# A nanobody on the sheet and terminal helix of BolA

The surface at issue in this case comprised several β-strands and the C-terminal helix of BolA, a cell division protein from Gammaproteobacteria.

Target sequence: MEIDDVKNLIVRQVPDAEIYVQGEGCNFSVDVISESFSGISKLNRQKKVLSAIKDQLATGEIHAMSVKAFTPEEWKALTLVSIQ

Starting nanobody (VHH): QVQLQESGGGLVQAGGSLRLSCAASGSTSSIIAMGWYRQAPGKQRELVAHSFNGGSTIYADSVKGRFTISRDNAKNTVYLQMNSLKPEDTAVYYCNAVQLLPFVRVYHYWGQGTQVTVSS

Structure prediction before any mutation:
């Protein structure tokens, strides 16, 4: 299953998202950035993203997916350098 | 591995302008943000401006309205247009690139720095 296929599935559930997919074969690491996650718990964010690929998990097209979901503000804070 | 090369630094009179460039080469496909930090003698390195893949930017309060960051993704190059320069802007300016790694890890690459000196 290709990276672009994974991105397209996730966009169905989170249409405005900036999505980063890394992995090969059937194991993927996904970071999803969307303002729509504002006010939503980390668990419920993960559930929303994972719901997009439930069928592929069931068929084995995807064996494992690690999901991290962020608001844009949370994402920026993670990527900036923390000076000592 | 990512290599960063800064250029465009130099000596300029207060009120003048400089344009810094930073070209990224190597394994650039996973870079998600590029930006500029600076360090004056005796001070800690501080953020100047940062550009993110989603198109958003961040500026330090001290440079807002004077500096503009821009990015050419096709060339993996980030630019800093510095206008209305002040002696306080004197520092070594470092390019930074942020590489995304699996499981929300990031790795930072740094250039060697380019000196900007603003005389009064």
């Amino acid at each position: 299953m290709e990276i672009d296929d994974v991105k397209n599935l996730i966009v169905r559930q989170v249409p405005d998202a900036e999505i980063y997919v890394q992995g090969e074969g059937c194991n993927f690491s996904v970071d999803v950035i969307s303002e729509s996650f504002s006010g939503i718990s980390k668990l419920n964010r993960q559930k929303k993203v994972l719901s997009a690929i439930k069928d592929q998990l069931a068929t084995g097209e995807i064996h494992a997916m690690s999901v991290k979901a962020f608001t844009p503000e949370e994402w920026k804070a993670l990527t900036l350098v923390s000076i000592q | 591995q990512v290599q960063l090369q800064e250029s465009g630094g130099g000596l300029v009179q207060a009120g003048g302008s400089l344009r810094l460039s930073c070209a990224a080469s190597g394994s650039t496909s996973s870079i998600i943000a590029m930006g500029w930090y600076r360090q004056a003698p005796g001070k800690q390195r501080e953020l100047v401006a940062h550009s993110f893949n989603g198109g958003s930017t961040i500026y330090a309060d001290s440079v807002k309205g004077r500096f503009t960051i821009s990015r050419d993704n096709a060339k993996n190059t980030v630019y800093l247009q510095m206008n209305s320069l002040k002696p306080e802007d004197t520092a070594v300016y470092y390019c930074n690139a942020v590489q995304l790694l699996p499981f929300v890890r990031v790795y930072h690459y740094w250039g060697q720095g380019t000196q900007v000196t603003v005389s009064s």

Nothing was measured at the bench, and every structure and outcome described here was computed. Each candidate was built from the best design so far, the incumbent, and compared with it. Numbering runs sequentially along each chain and follows no antibody scheme. All replacements were in the nanobody's binding loops, CDR1 to CDR3.

## Ser30 to Phe and Ile58 to Glu

The first candidate changed Ser30 to Phe in CDR1 and Ile58 to Glu in CDR2. Neither original residue had assignable contacts, because the starting design could not be placed reliably on BolA. What the pair did, in essence, was boost predicted binding, and the candidate became the incumbent.

Phe30 lay against target Tyr20 and Gln22, while Glu58 grazed target Lys76 and Leu80. A ring covering the strand may have helped settle the pose, although the two contributions could not be separated.

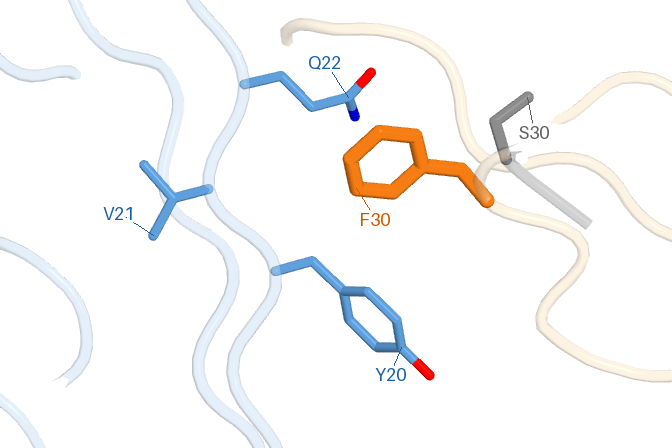
Ser30 to Phe beside target Tyr20, Val21 and Gln22, with the old side chain gray, the new one orange and target residues blue. These views use one predicted model apiece and draw its polar contacts as dashes; the text counts only contacts that most of the models share.

## Phe30 to Ala and Glu58 to Leu

Phe30, resting on target Tyr20 and Gln22, became Ala, and Glu58, at the fringe of the target helix, became Leu. With these swapped in, the nanobody ended up a weaker predicted binder, and the incumbent stayed. No dependable pose remained, as might be expected if the ring, the carboxylate or both had helped position the binder.

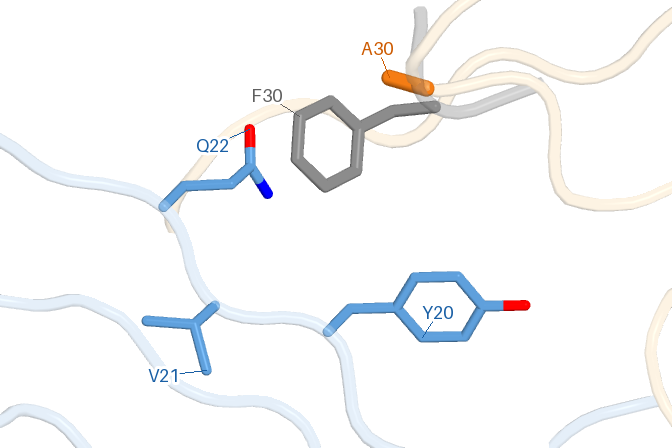
Phe30 to Ala, with target Tyr20, Val21 and Gln22.

## Phe30 to Asn and Asn96 to Val

The same Phe30 became Asn, while CDR3's Asn96, which brushed target Val81, became Val. Predicted affinity registered a decline from the incumbent.

Asn30 hardly reached target Tyr20 and Gln22, and Val96 found no lasting partner. The binder's Phe52 also left target Leu80. New CDR3 contacts with target Leu78 and Thr79 apparently did not make up for the lost packing.

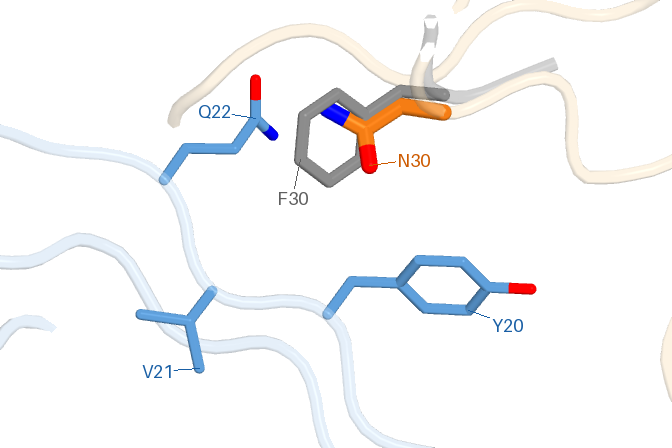
Phe30 to Asn, with target Tyr20, Val21 and Gln22.

## Gly54 to Val and Val98 to Leu

Gly54 of CDR2, lightly touching target Glu18, became Val, and Val98 of CDR3, against target Thr79, became Leu. In a word, the prediction was worse.

Val54 met target Glu18, Ile33 and Pro72, and Leu98 stayed on Thr79, but the binder's framework residues Tyr37 and Trp110 lost target Val81. The added bulk may have shifted the nanobody, trading old contacts for new ones.

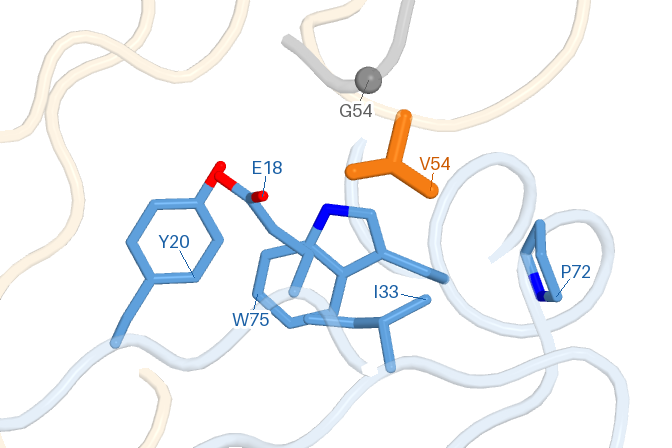
Gly54 to Val, with target Glu18, Ile33 and Pro72.

## Val106 to Phe and Tyr107 to Gln

In CDR3, Val106 became Phe and Tyr107 became Gln. The valine had only skimmed target Leu78, and the tyrosine had no persistent contact. The effect was a large boost in predicted binding, and both replacements were carried forward.

Phe106 packed against target Leu78 and Ser82, while Gln107 stayed uninvolved and the binder's Ile32 lost target Thr79. The larger ring plausibly reached helix surface that valine could not cover, though an indirect contribution from Gln107 remained possible.

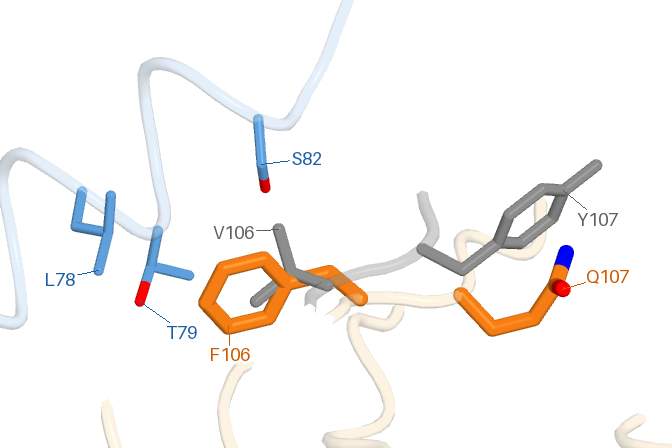
Val106 to Phe and Tyr107 to Gln, with target Leu78, Thr79 and Ser82.

## Phe52 to Tyr and Pro102 to Ala

Phe52 of CDR2, seated on target Lys76, Thr79 and Leu80, became Tyr. Pro102 of CDR3, against target Gln22, became Ala. The nanobody ended up a far weaker predicted binder.

Tyr52 hydrogen-bonded to target Thr79 and exchanged Leu80 for Trp75. Ala102 scarcely touched Gln22, and the backbone of the binder's Phe103 lost its hydrogen bond to target Ser29. Proline's rigidity may have held the loop in shape for that bond.

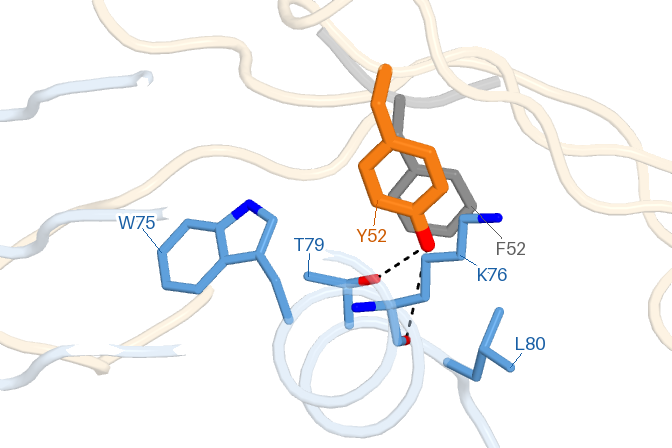
Phe52 to Tyr, with target Trp75, Lys76, Thr79 and Leu80.

## Phe30 to Tyr and His108 to Tyr

Tyrosine replaced both Phe30, on target Tyr20 and Gln22, and CDR3's His108, which lay on target Ser82 and Ile83 and hydrogen-bonded to the serine's backbone and side chain. Predicted affinity showed no real departure from the incumbent, which was retained.

Tyr30 added a hydrogen bond to the backbone of target Val21, whereas Tyr108 kept the packing but lost histidine's bonds. A gain and a loss may have cancelled.

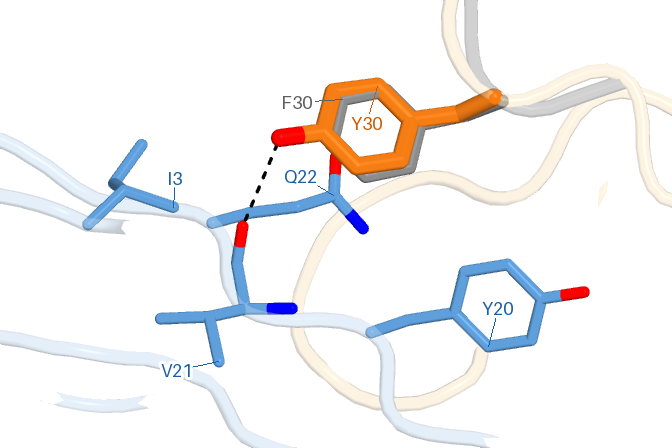
Phe30 to Tyr, with target Ile3, Tyr20, Val21 and Gln22.

## Ile32 to Met and Pro102 to Leu

Ile32 of CDR1, bridging target Tyr20 and Trp75, became Met, and Pro102, on target Gln22, became Leu. Put briefly, the prediction was far worse.

Both new side chains kept those partners, yet the binder's Phe103 lost its bond to target Ser29 and its packing against Ser66. That bond had now vanished with both substitutes for proline, suggesting a role in loop shape, although neither was tested alone.

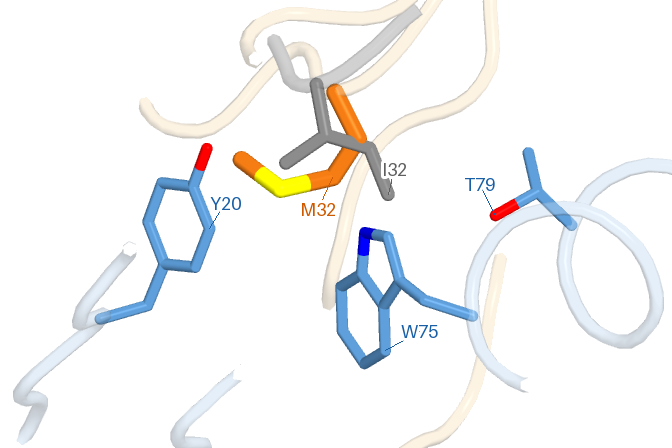
Ile32 to Met, with target Tyr20, Trp75 and Thr79.

## Phe30 to Thr and Phe103 to Leu

Phe30, on target Tyr20 and Gln22, became Thr. Phe103 of CDR3, which covered target Ser29 and Ser66 and bonded to the former through its backbone, became Leu. What this did was reduce predicted binding.

Thr30 made no stable contact, and Leu103 only grazed Ser29, without the hydrogen bond. Flat rings probably suited these stretches of sheet better than smaller, branched side chains.

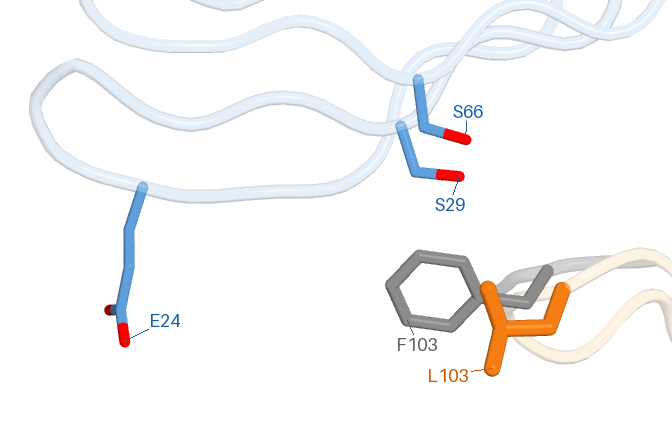
Phe103 to Leu, with target Glu24, Ser29 and Ser66.

## His50 to Tyr and Phe52 to Tyr

In CDR2, His50 and Phe52 each became Tyr. Both had touched target Leu80, and Phe52 also lay on Lys76 and Thr79. With the tyrosines in place, the nanobody came out a weaker predicted binder.

Tyr50 kept Leu80, but Tyr52 again lost it. The added hydroxyl may have kept the ring at position 52 from settling against this nonpolar part of the helix.

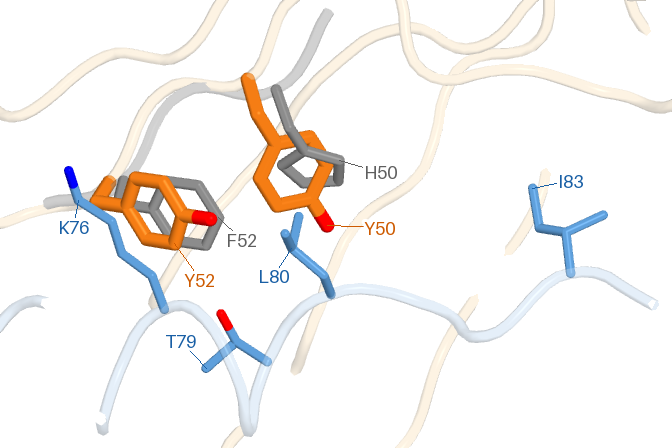
His50 to Tyr and Phe52 to Tyr, with target Lys76, Thr79, Leu80 and Ile83.

## Phe103 to Trp and Val104 to Ile

Phe103, on target Ser29 and Ser66, became Trp, and its neighbour Val104, on target Lys68 and Phe70, became Ile. Computed affinity marked a decline from the incumbent.

Trp103 preserved the old contacts and added target Phe28, while Ile104 lost Phe70. This part of CDR3 may have had little room for two enlarged side chains.

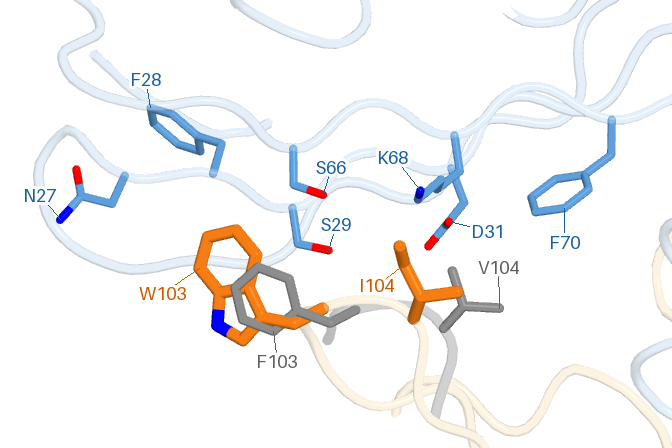
Phe103 to Trp and Val104 to Ile, with target Phe28, Ser29, Ser66, Lys68 and Phe70.

## Phe30 to Tyr and Leu101 to Phe

Phe30, on target Tyr20 and Gln22, again became Tyr, while CDR3's Leu101, in glancing contact with Gln22, became Phe. The one-word verdict on the prediction was better, and this candidate became the incumbent.

Tyr30 lay against target Val21 and Gln22 and hydrogen-bonded to the Val21 backbone. Phe101 still only brushed Gln22, and the binder's Val104 gained target Trp75. The hydroxyl's bond may have paid off now that His108 was intact, or Phe101 may have adjusted the loop.

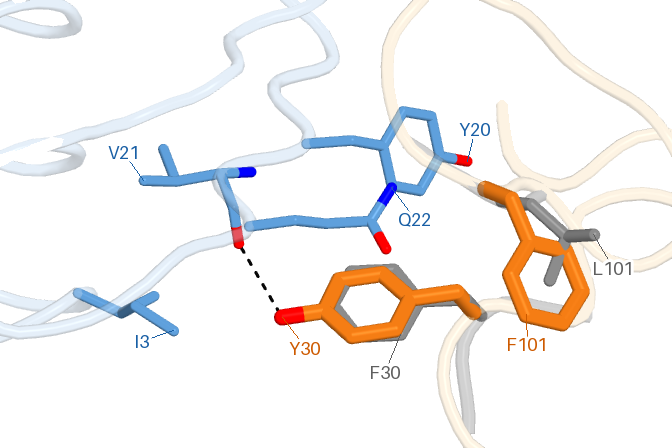
Phe30 to Tyr and Leu101 to Phe, with target Ile3, Tyr20, Val21 and Gln22.

## Leu100 to Gly and Val104 to Ala

Leu100 of CDR3, packed against target Tyr20 and Trp75 with its backbone bonded to Gln22, became Gly. Val104, on target Lys68, Phe70 and Trp75, became Ala. The effect was a sharp reduction in predicted binding.

The nanobody could no longer be placed with confidence. Trimming both side chains probably removed central hydrophobic packing, and glycine may also have loosened the loop.

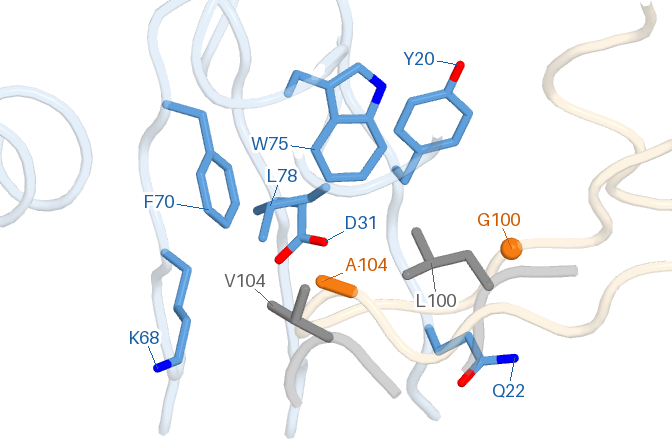
Leu100 to Gly and Val104 to Ala, with target Tyr20, Gln22, Lys68, Phe70 and Trp75.

## Gly54 to Phe and Phe106 to Tyr

Gly54, whose backbone now bonded to target Glu18, became Phe. Phe106, against target Trp75, Leu78, Thr79 and Ser82, became Tyr. The swap left a far weaker predicted binder.

Phe54 touched target Glu18, Pro72 and Trp75 but lacked the backbone bond, and Tyr106 lost Ser82. Despite gains elsewhere, CDR2 gave up contacts with target Thr79, Leu80 and Ile83. As with valine, bulk at position 54 may have displaced the binder, though Tyr106 could have shared the blame.

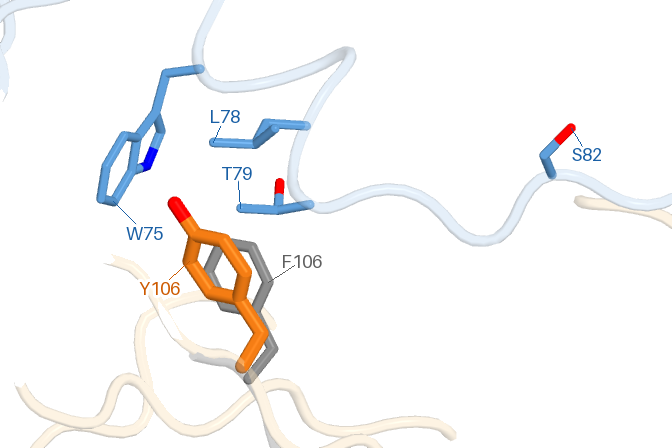
Phe106 to Tyr, with target Trp75, Leu78, Thr79 and Ser82.

## Tyr30 to Ser and Val104 to Pro

Tyr30, engaged with target Val21 and Gln22, became Ser, and Val104, on target Lys68, Phe70 and Trp75, became Pro. Predicted affinity showed a steep decline from the incumbent.

Neither new residue held a contact. The binder's Arg105 formed a salt bridge with target Asp31 but also approached the like charge of Lys68. Lost packing in two loops was the likely cost, perhaps compounded by proline's constraint on the backbone.

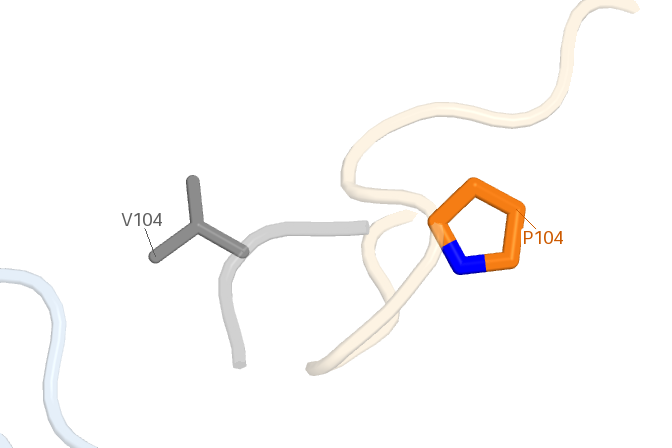
Val104 to Pro, with the old binder laid onto the new pose and no target residues drawn.

## Phe52 to Leu and Leu100 to Met

Phe52, on target Lys76, Thr79 and Leu80, became Leu. Leu100, on target Tyr20 and Trp75 and bonded to Gln22, became Met. In short, the prediction was far worse.

Leu52 reached only target Trp75 and Lys76, and Met100 kept its packing but lost the backbone bond. The binder's His50 and Asn96 also left target Ile83. Both replacements were hydrophobic, so shape appeared to matter as well.

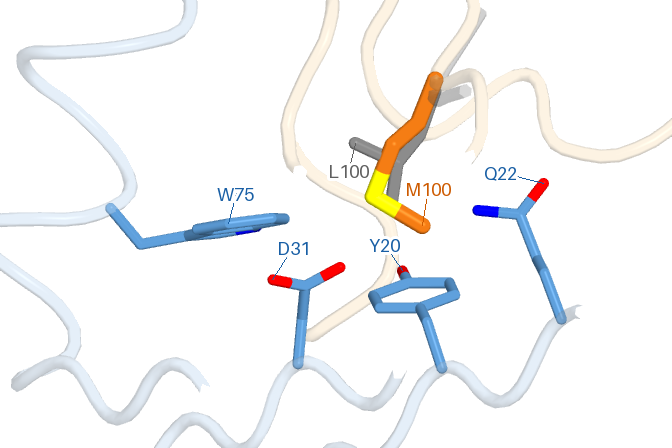
Leu100 to Met, with target Tyr20, Gln22, Asp31 and Trp75.

## The final design and what BolA asked of it

The best design was the candidate that introduced Phe30 to Tyr with Leu101 to Phe.

Final sequence: QVQLQESGGGLVQAGGSLRLSCAASGSTSYIIAMGWYRQAPGKQRELVAHSFNGGSTEYADSVKGRFTISRDNAKNTVYLQMNSLKPEDTAVYYCNAVQLFPFVRFQHYWGQGTQVTVSS

It differed from the start by Ser30 to Tyr, Ile58 to Glu, Leu101 to Phe, Val106 to Phe and Tyr107 to Gln. Its predicted binding was far better, and its interface was modelled with confidence.

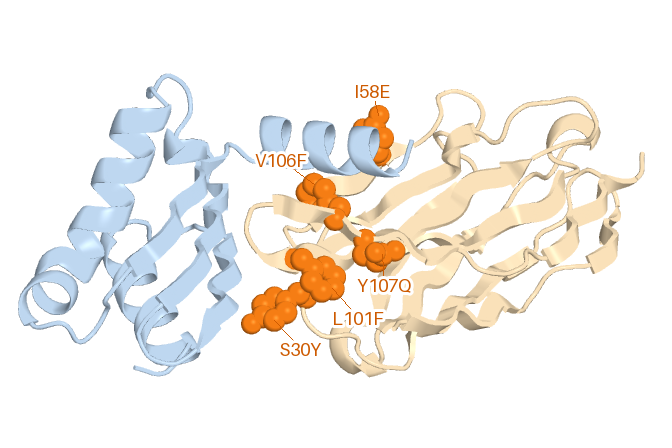
The final complex, with BolA pale blue, the nanobody pale orange and side chains that differ from the start as orange spheres.

Because replacements came in pairs, preferences at single positions remained inferences. On the sheet, the predictions favored an aromatic residue at binder position 30, where Tyr could also bond to the backbone of target Val21. In CDR3 they favored Leu100, Pro102, Phe103 and Val104, which together made backbone bonds to target Gln22 and Ser29 and packed against target Tyr20, Phe70 and Trp75.

Along the helix, they favored Phe at binder positions 52 and 106, supported by hydrogen bonds from His108 to target Ser82 and a salt bridge from Glu58 to target Lys76.

They disfavored binders with small side chains at 30, bulk at 54, Tyr or Leu at 52, or no proline at 102. Candidates that trimmed or reshaped 100, 103 or 104 also fared worse, even with conservative replacements. Overall, the predictions favored close hydrophobic packing across both sheet and helix that left the backbone hydrogen bonds intact.